The target is a YhcH/YjgK/YiaL family protein from Atopobium: MLVSRLEDVHKYLAYTTRFEKAFTWLRTADLASLPLGVHIIDGDRITANIQEFDTVSSSEKAYEAHRRYADIHYVIAGEELVSIAHISQVQPLQAFDEQADFCLYSEPASCMLVPLQADEFVVAYPEDAHKPGCALTAPSHIRKVCIKVLVSD

The starting design is a 90-residue minibinder: GKKRRELKGNPMVLSEKDRKLFRKKVREAMGKILGADPDDLKVFLRASNSPDVTVYVLNKKTGAVYQVTVKVYVTDDDVEVNITNIKRLN

A model of the two together, with the target as the first chain:
């Protein structure tokens, strides 16, 4: 499933080899047993971050976005809600942090709600402001991986 | 004596009860440092594998946003916070 704007269509036609490598890693790695933290798949081009936590109320988090990397949010066990809005629908809460490739953003007037169960994923590109790790109905335990794929070189 | 453990990294591993108390304690500590009413402050969480506990604090009255690094200790009935770094983001 892909939901986007026509002006961004060219972004989804690029970097296919990197995304293929990332999804191959997801299909072949022993995700349940990998240690928490960052795992290098392909230098600084592709990294995986294994996380475990309890999902939280949407009000406890802010929207975020990146400029250099796209995110793959993949659920290993449990569930989460990921909210997504186009970057044009939000206002920055800070100066963009170039070192961290990161910025926080305000609440949009409307968003797309993406519930993820185990073995499901969503890809957030730089134009996708996103709020991951939220509870669908009540807080619950999740094990997930966030893959960062370089899309700015 | 107190039985306490240090929280490392991700504050989203805290129970809902401890997380609510954690946010309250951060607002109180930041309020004292900033000379602000804790009720005007909002704490945002983010999942991270950093060894430091980092949160983001918005002052709703002024629009100021801070990255706040915190040492956190959890006991059976309390959460203790010590702010170790503050960085204004805007």
């Amino acid at each position: 499933m892909l939901v986007s704007r026509l002006e961004d269509v060219h972004k989804y036609l690029a970097y296919t080899t990197r995304f293929e490598k990332a999804f191959t890693w997801l299909r072949t790695a022993d995700l349940a047993s990998l240690p928490l933290g960052v795992h290098i798949i392909d230098g600084d081009r592709i990294t995986a971050n294994i996380q475990e936590f309890d999902t939280v109320s949407s009000s406890e988090k802010a929207y975020e976005a990146h400029r250099r990397y796209a995110d793959i949010h993949y659920v290993i066990a449990g569930e989460e809600l990921v909210s997504i809005a186009h970057i044009s629908q939000v206002q920055p809460l800070q100066a963009f942090d170039e070192q961290a490739d990161f910025c926080l953003y305000s609440e949009p007037a409307s968003c797309m709600l993406v519930p993820l169960q185990a073995d499901e994923f969503v890809v957030a590109y730089p134009e996708d402001a996103h709020k991951p790790g939220c509870a669908l109905t009540a807080p619950s335990h999740i094990r997930k991986v966030c893959i960062k794929v370089l899309v700015s070189d | 004596g107190k039985k306490r453990r240090e929280l490392k990294g991700n504050p989203m591993v805290l129970s809902e009860k401890d997380r609510k108390l954690f946010r309250k304690k951060v607002r109180e500590a930041m309020g004292k440092i900033l000379g602000a009413d804790p009720d005007d402050l909002k704490v945002f969480l983010r999942a991270s594998n950093s060894p430091d506990v980092t949160v983001y604090v918005l002052n709703k009255k002024t629009g100021a946003v801070y990255q706040v690094t915190v040492k956190v200790y959890v006991t059976d009935d309390d959460v203790e916070v010590n702010i170790t770094n503050i960085k204004r983001l805007n």

The site on the target combines nonpolar side chains (Phe53, Val56, Leu93, Phe102 and Leu104) with charged ones (Glu60, Lys61 and Glu64). The binder meets it with several loops, its first helix and its three strands. All structures and binding outcomes here are computational predictions rather than experimental observations. Each design modifies, and is compared with, the current lead, initially the starting design. Substitutions always refer to the binder.

## Design 1: positions 44 and 65

Upon p.Phe44Tyr and p.Val65Met, the complex is predicted to form much more readily. On the first strand, Tyr44 keeps the phenylalanine's contacts with target Lys61 and Ala62 and adds Leu93. On the third, the longer Met65 reaches target Gln94 as well as Leu93, and binder Asn90 also settles against Gln94. Fuller coverage of this target loop may explain the gain, though neither substitution can be credited alone. Both enter the current lead.

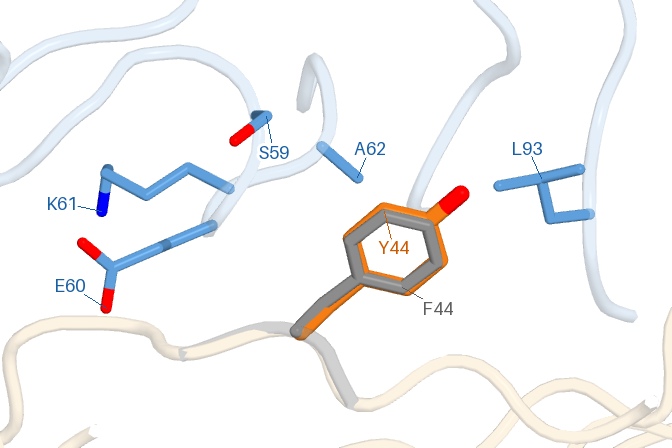
Position 44 in p.Phe44Tyr beside target Lys61, Ala62 and Leu93, with the old side chain gray, the new one orange and the target's residues blue. In every panel, a dashed line is a polar contact in that particular model; the text follows the consensus of the predictions, so the two can differ.

## Design 2: position 56

Modelling suggests that p.Tyr56Trp renders the binder more potent. This second-strand residue lies against target Phe102 and Leu104 both before and after. The broader indole ring probably covers the same nonpolar patch more completely. Trp56 joins the current lead.

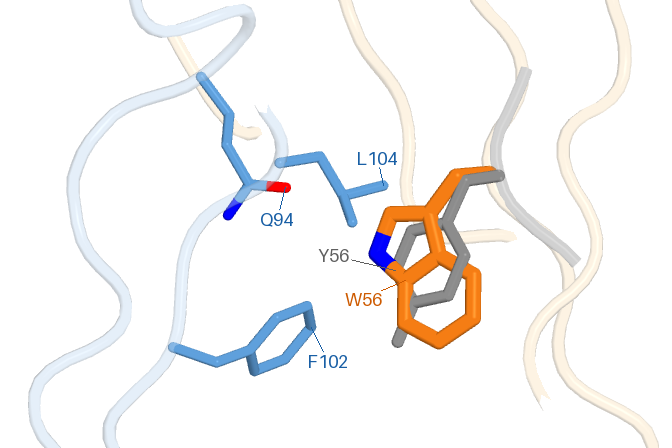
The p.Tyr56Trp substitution near target Gln94, Phe102 and Leu104.

## Design 3: positions 46 and 90

The p.Arg46Pro and p.Asn90Glu pair is predicted to hurt binding severely. In the current lead, loop residue Arg46 forms a salt bridge with target Glu64 and touches Phe102, while terminal Asn90 hydrogen-bonds to the backbone of target Leu93. The variant has no reliably modelled placement, so its contacts are unknown. Proline removes a charge and constrains the loop, and glutamate lacks asparagine's side-chain hydrogen-bond donor, so either could be responsible. Neither is kept.

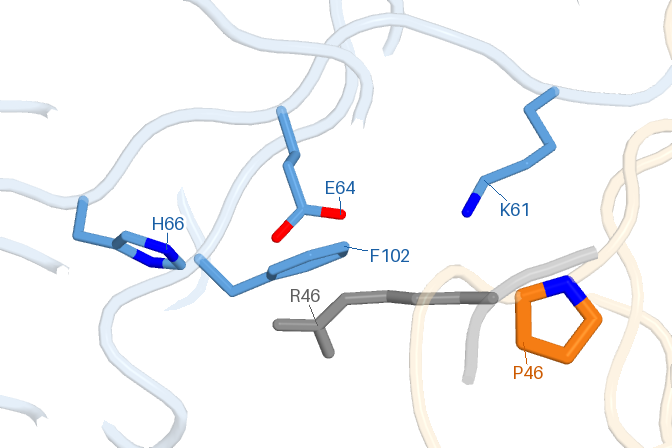
The p.Arg46Pro substitution near target Glu64 and Phe102.

## Design 4: positions 13 and 44

With p.Val13Thr and p.Tyr44Phe, the complex is expected to form about as readily as before. Threonine, branched like valine and similar in size, preserves the loop's contact with target Phe53. Phe44 retains tyrosine's contacts with target Lys61, Ala62 and Leu93. The hydroxyl at 44 therefore seems dispensable, unless the two effects cancel. The current lead is unchanged.

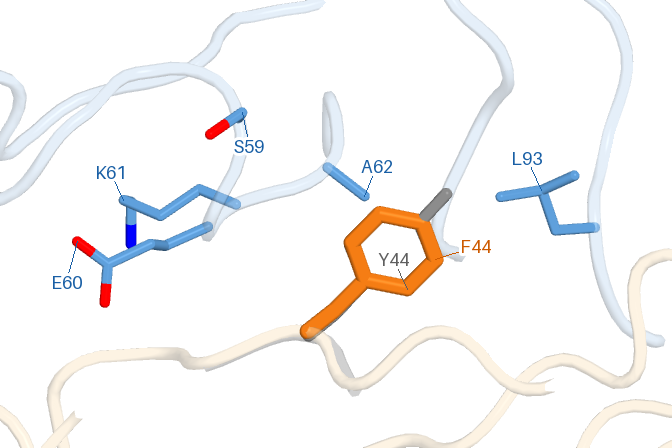
The p.Tyr44Phe substitution beside target Lys61, Ala62 and Leu93.

## Design 5: positions 12 and 44

Together, p.Met12Phe and p.Tyr44Leu may render the binder far less potent, according to the prediction. Like methionine, loop residue Phe12 rests on target Phe53 and Val56 and forms a backbone hydrogen bond with Asp54, but it also meets Lys61. Leu44 no longer reaches target Leu93. Binder Val13 loses target Phe53, and binder Asn90 no longer rests against Gln94. A rigid ring may fit poorly at 12, or leucine may be too short at 44. Both are discarded.

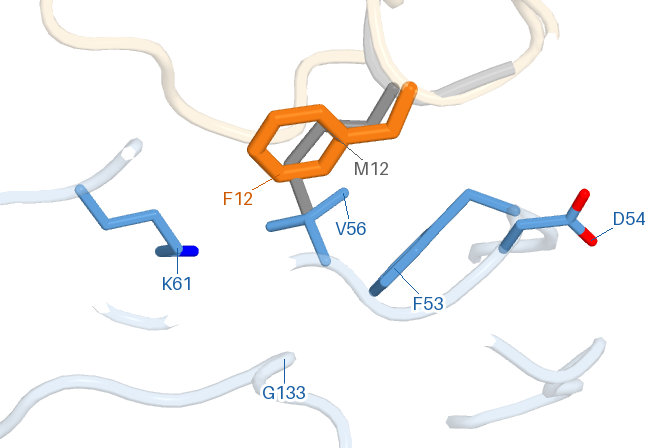
The p.Met12Phe substitution among target Phe53, Asp54, Val56 and Lys61.

## Design 6: positions 10 and 13

The combination of p.Asn10Thr and p.Val13Thr is predicted to help binding. In the same loop as position 13, Asn10 grazes target Glu52 and Phe53, whereas Thr10 grazes only Phe53. Thr13 keeps valine's contact with that ring. Elsewhere, binder Leu45 gains a backbone hydrogen bond to target Lys61. The local contacts do not explain the gain, and neither threonine is tested alone. Both enter the current lead.

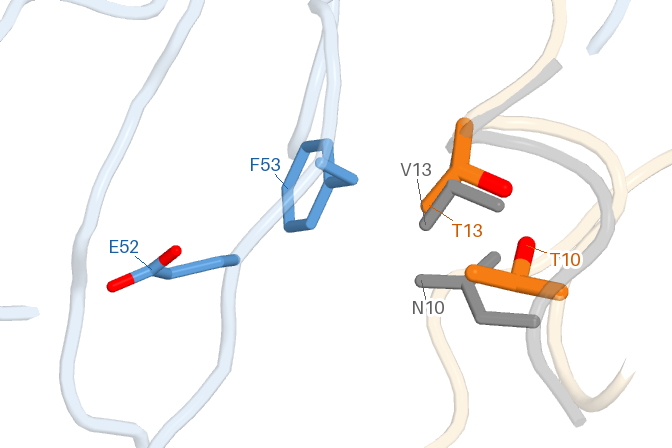
The p.Asn10Thr and p.Val13Thr substitutions beside target Glu52 and Phe53.

## Design 7: positions 12 and 14

Upon p.Met12Arg and p.Leu14Ile, the modelled complex forms much less readily. Arg12 still touches target Phe53 and Val56, but loses the backbone hydrogen bond with Asp54 and brings a positive charge close to Lys61. Ile14 gives up leucine's marginal contact with target Asp54, and binder Thr13 leaves Phe53. Charge repulsion may displace the loop, although isoleucine could contribute. The current lead stands.

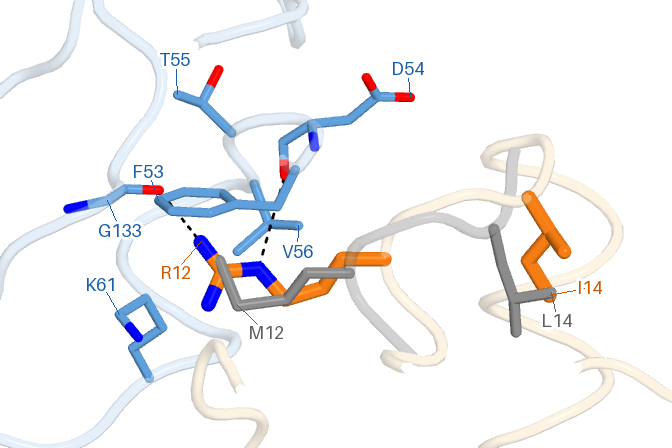
The p.Met12Arg and p.Leu14Ile substitutions near target Phe53, Asp54, Val56 and Lys61.

## Design 8: positions 19 and 49

The substitutions p.Arg19Tyr and p.Asn49Asp are expected to leave the binder less potent. On the first helix, Arg19 touches target Val56 and forms a salt bridge with Glu60. Tyr19 still contacts Glu60, but through a hydrogen bond, and loses Val56. In its loop, binder Asn49 touches target Gly37 and hydrogen-bonds to target Asn49 and the Ile50 backbone, whereas Asp49 merely rests on target Val38. Both sites give up polar interactions, so either may account for the decline. Neither substitution is kept.

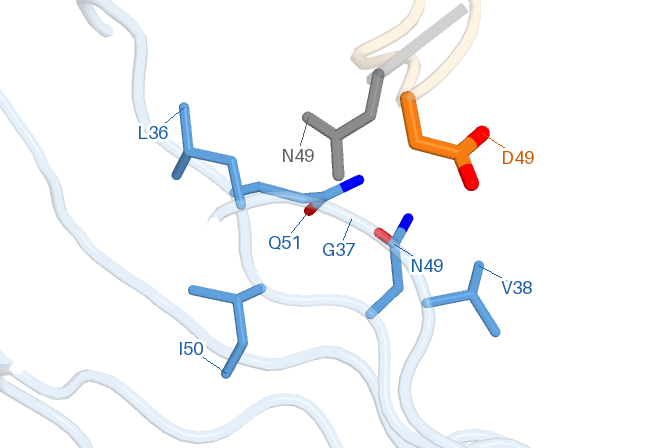
The p.Asn49Asp substitution near target Gly37, Val38, Asn49 and Ile50.

## Design 9: position 19

The p.Arg19Asp change is predicted to hurt binding greatly. The salt bridge and the contact with target Val56 disappear, and a negative charge now sits near target Glu60. Binder Asn49 also loses target Gly37. This single substitution isolates the importance of position 19, where attraction has probably become repulsion. Arg19 stays.

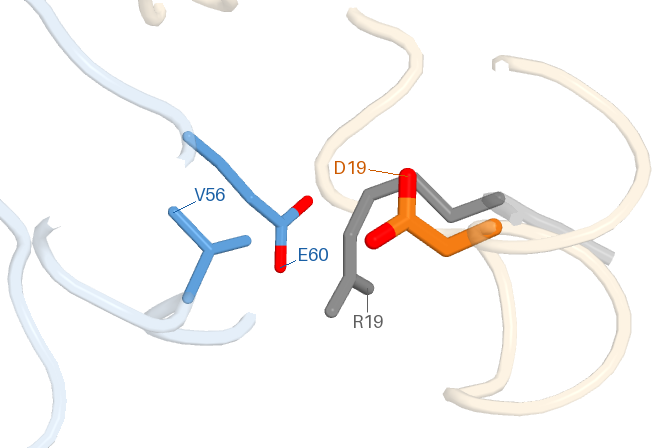
The p.Arg19Asp substitution beside target Val56 and Glu60.

## Design 10: positions 43 and 56

After p.Val43Tyr and p.Trp56Lys, the complex is computed to form far less readily. On the first strand, Tyr43 hydrogen-bonds to target Glu60, which valine only brushes, but binder Arg19 and Arg23 lose their packing against that glutamate. Lys56 hydrogen-bonds to target Gln94 and keeps Leu104, but loses Phe102. The new hydrogen bonds apparently cannot offset crowding at Glu60, the missing aromatic cover, or both. The pair is dropped.

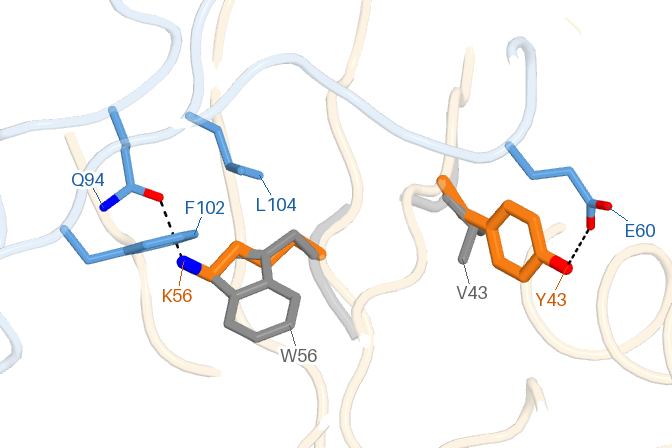
The p.Val43Tyr and p.Trp56Lys substitutions with target Glu60, Gln94, Phe102 and Leu104.

## Design 11: position 46

In the prediction, p.Arg46His leaves the binder about equally potent. Histidine replaces the salt bridge to target Glu64 with a hydrogen bond and still touches Phe102. Neighboring binder Leu45 trades its hydrogen bond to target Lys61 for packing on Glu60. A polar partner for Glu64 thus seems sufficient without a full charge. The current lead retains Arg46.

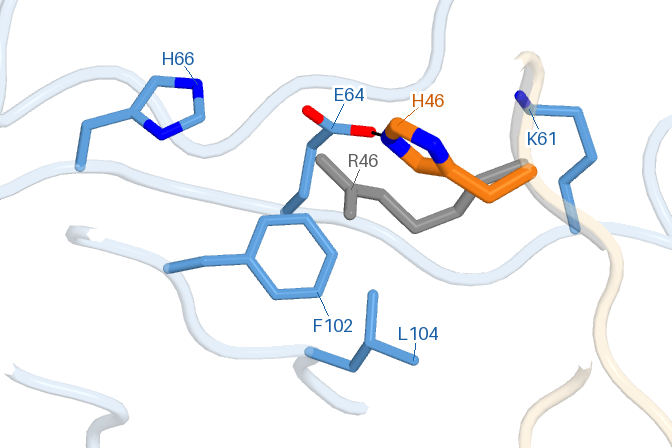
The p.Arg46His substitution near target Glu64 and Phe102.

## Design 12: positions 12 and 47

The p.Met12Lys and p.Ala47Asp pair is expected to hurt binding substantially. Lys12 keeps methionine's contacts and adds a hydrogen bond to the backbone of target Gly133, but places its charge near Lys61. Loop residue Asp47 touches target Phe53, as alanine does, and adds a salt bridge with Lys61 and a backbone hydrogen bond to Gln51. However, binder Thr13 loses target Phe53, Tyr44 loses Leu93, and Leu45 loses its bond to Lys61. These losses may outweigh the additions. Neither substitution is adopted.

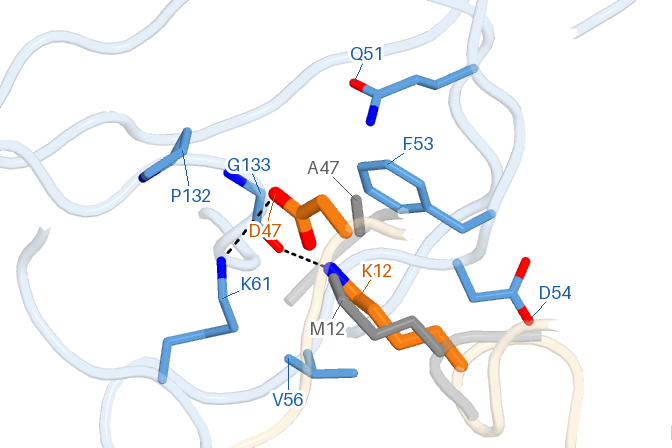
The p.Met12Lys and p.Ala47Asp substitutions among target Gln51, Phe53, Lys61 and Gly133.

## Design 13: position 47

Upon p.Ala47Asp alone, the complex is predicted to form less readily. Aspartate again bonds to target Lys61 and Gln51, but binder Arg46 loses its salt bridge with Glu64, and the same losses recur at binder Tyr44 and Leu45. A larger, charged residue seems to disturb this segment. The decline is milder than in design 12, suggesting that Lys12 carries its own cost. Ala47 remains.

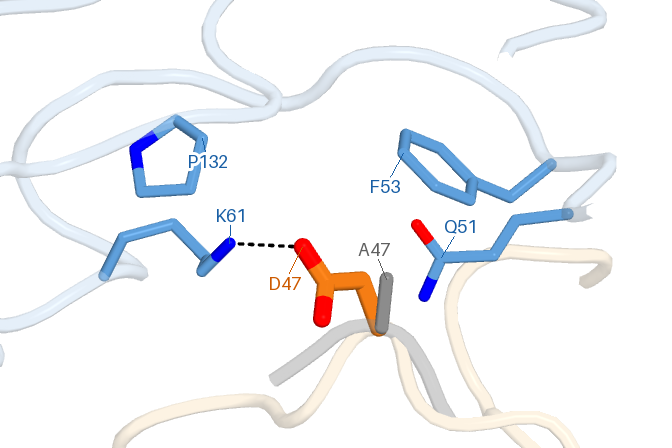
The p.Ala47Asp substitution beside target Gln51, Phe53 and Lys61.

## Design 14: positions 10 and 19

Modelling indicates that p.Thr10Val and p.Arg19Glu render the binder much less potent. Val10 loses threonine's faint contact with target Phe53, and binder Thr13 leaves that ring too. Glu19 only skims target Val56 and cannot pair with Glu60, which forms a salt bridge with binder Lys42 instead. The result echoes the acidic substitution in design 9, though valine's share is unresolved. Both are set aside.

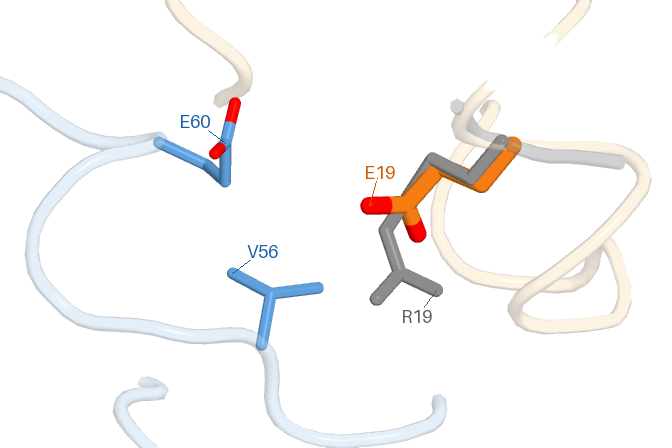
The p.Arg19Glu substitution near target Val56 and Glu60.

## Design 15: positions 19 and 89

The combination of p.Arg19Leu and p.Leu89Ile is predicted to hurt binding sharply. Leu19 has no salt bridge and makes only glancing contact with target Val56 and Glu60. Near the binder's end, Ile89 preserves leucine's contact with target Gln94 and its backbone hydrogen bond with Ala95, although binder Tyr44 loses Leu93 and Met65 loses Gln94. The missing arginine is a likely cause, but isoleucine may contribute. Neither is kept.

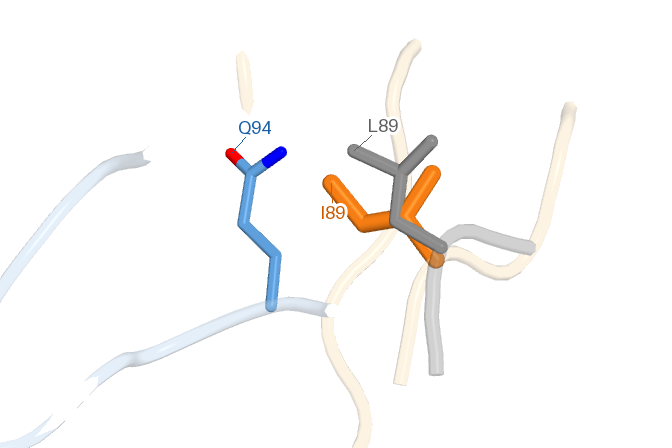
The p.Leu89Ile substitution beside target Gln94.

## The final binder

The best design overall is design 6, which carries p.Asn10Thr, p.Val13Thr, p.Phe44Tyr, p.Tyr56Trp and p.Val65Met. It is predicted to bind far better than the starting design, and its interface is modelled with confidence.

Its sequence is: GKKRRELKGTPMTLSEKDRKLFRKKVREAMGKILGADPDDLKVYLRASNSPDVTVWVLNKKTGAMYQVTVKVYVTDDDVEVNITNIKRLN

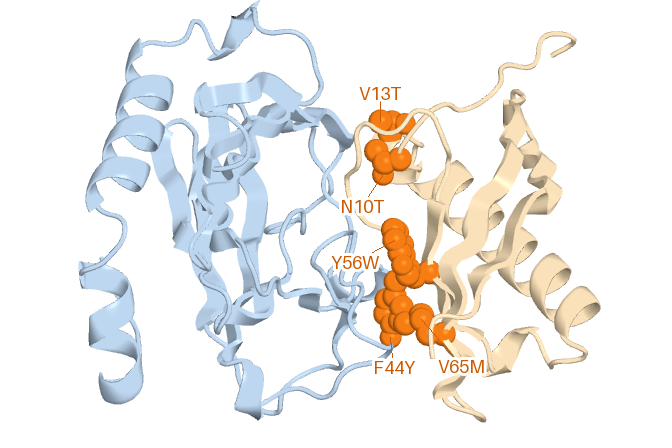
The whole final complex, with the target pale blue, the binder pale orange and the side chains that differ from the start as orange spheres.

## What the target asks of a binder

The predictions favor a long, positively charged side chain at binder position 19, where arginine joins Arg23 in pairing with target Glu60. They also favor broad nonpolar coverage, with tryptophan at 56 over target Phe102 and Leu104, and tyrosine or phenylalanine at 44 together with methionine at 65 around target Leu93.

Against target Phe53, the preferred arrangement is flexible, uncharged Met12, small Ala47, and Thr13 accompanied by Thr10. Binder position 46 accepts arginine or histidine as a partner for target Glu64. Binder Asn49, Leu89 and Asn90 supply peripheral hydrogen bonds, although their individual importance is untested.

The predictions argue against an acidic residue at 19, aspartate at 47 and a positive charge at 12 near target Lys61. Proline at 46, leucine at 44 and lysine at 56 are also suspect, though each appears only alongside another substitution. On this surface, a new hydrogen bond or salt bridge is not expected to help if it costs the contacts around it.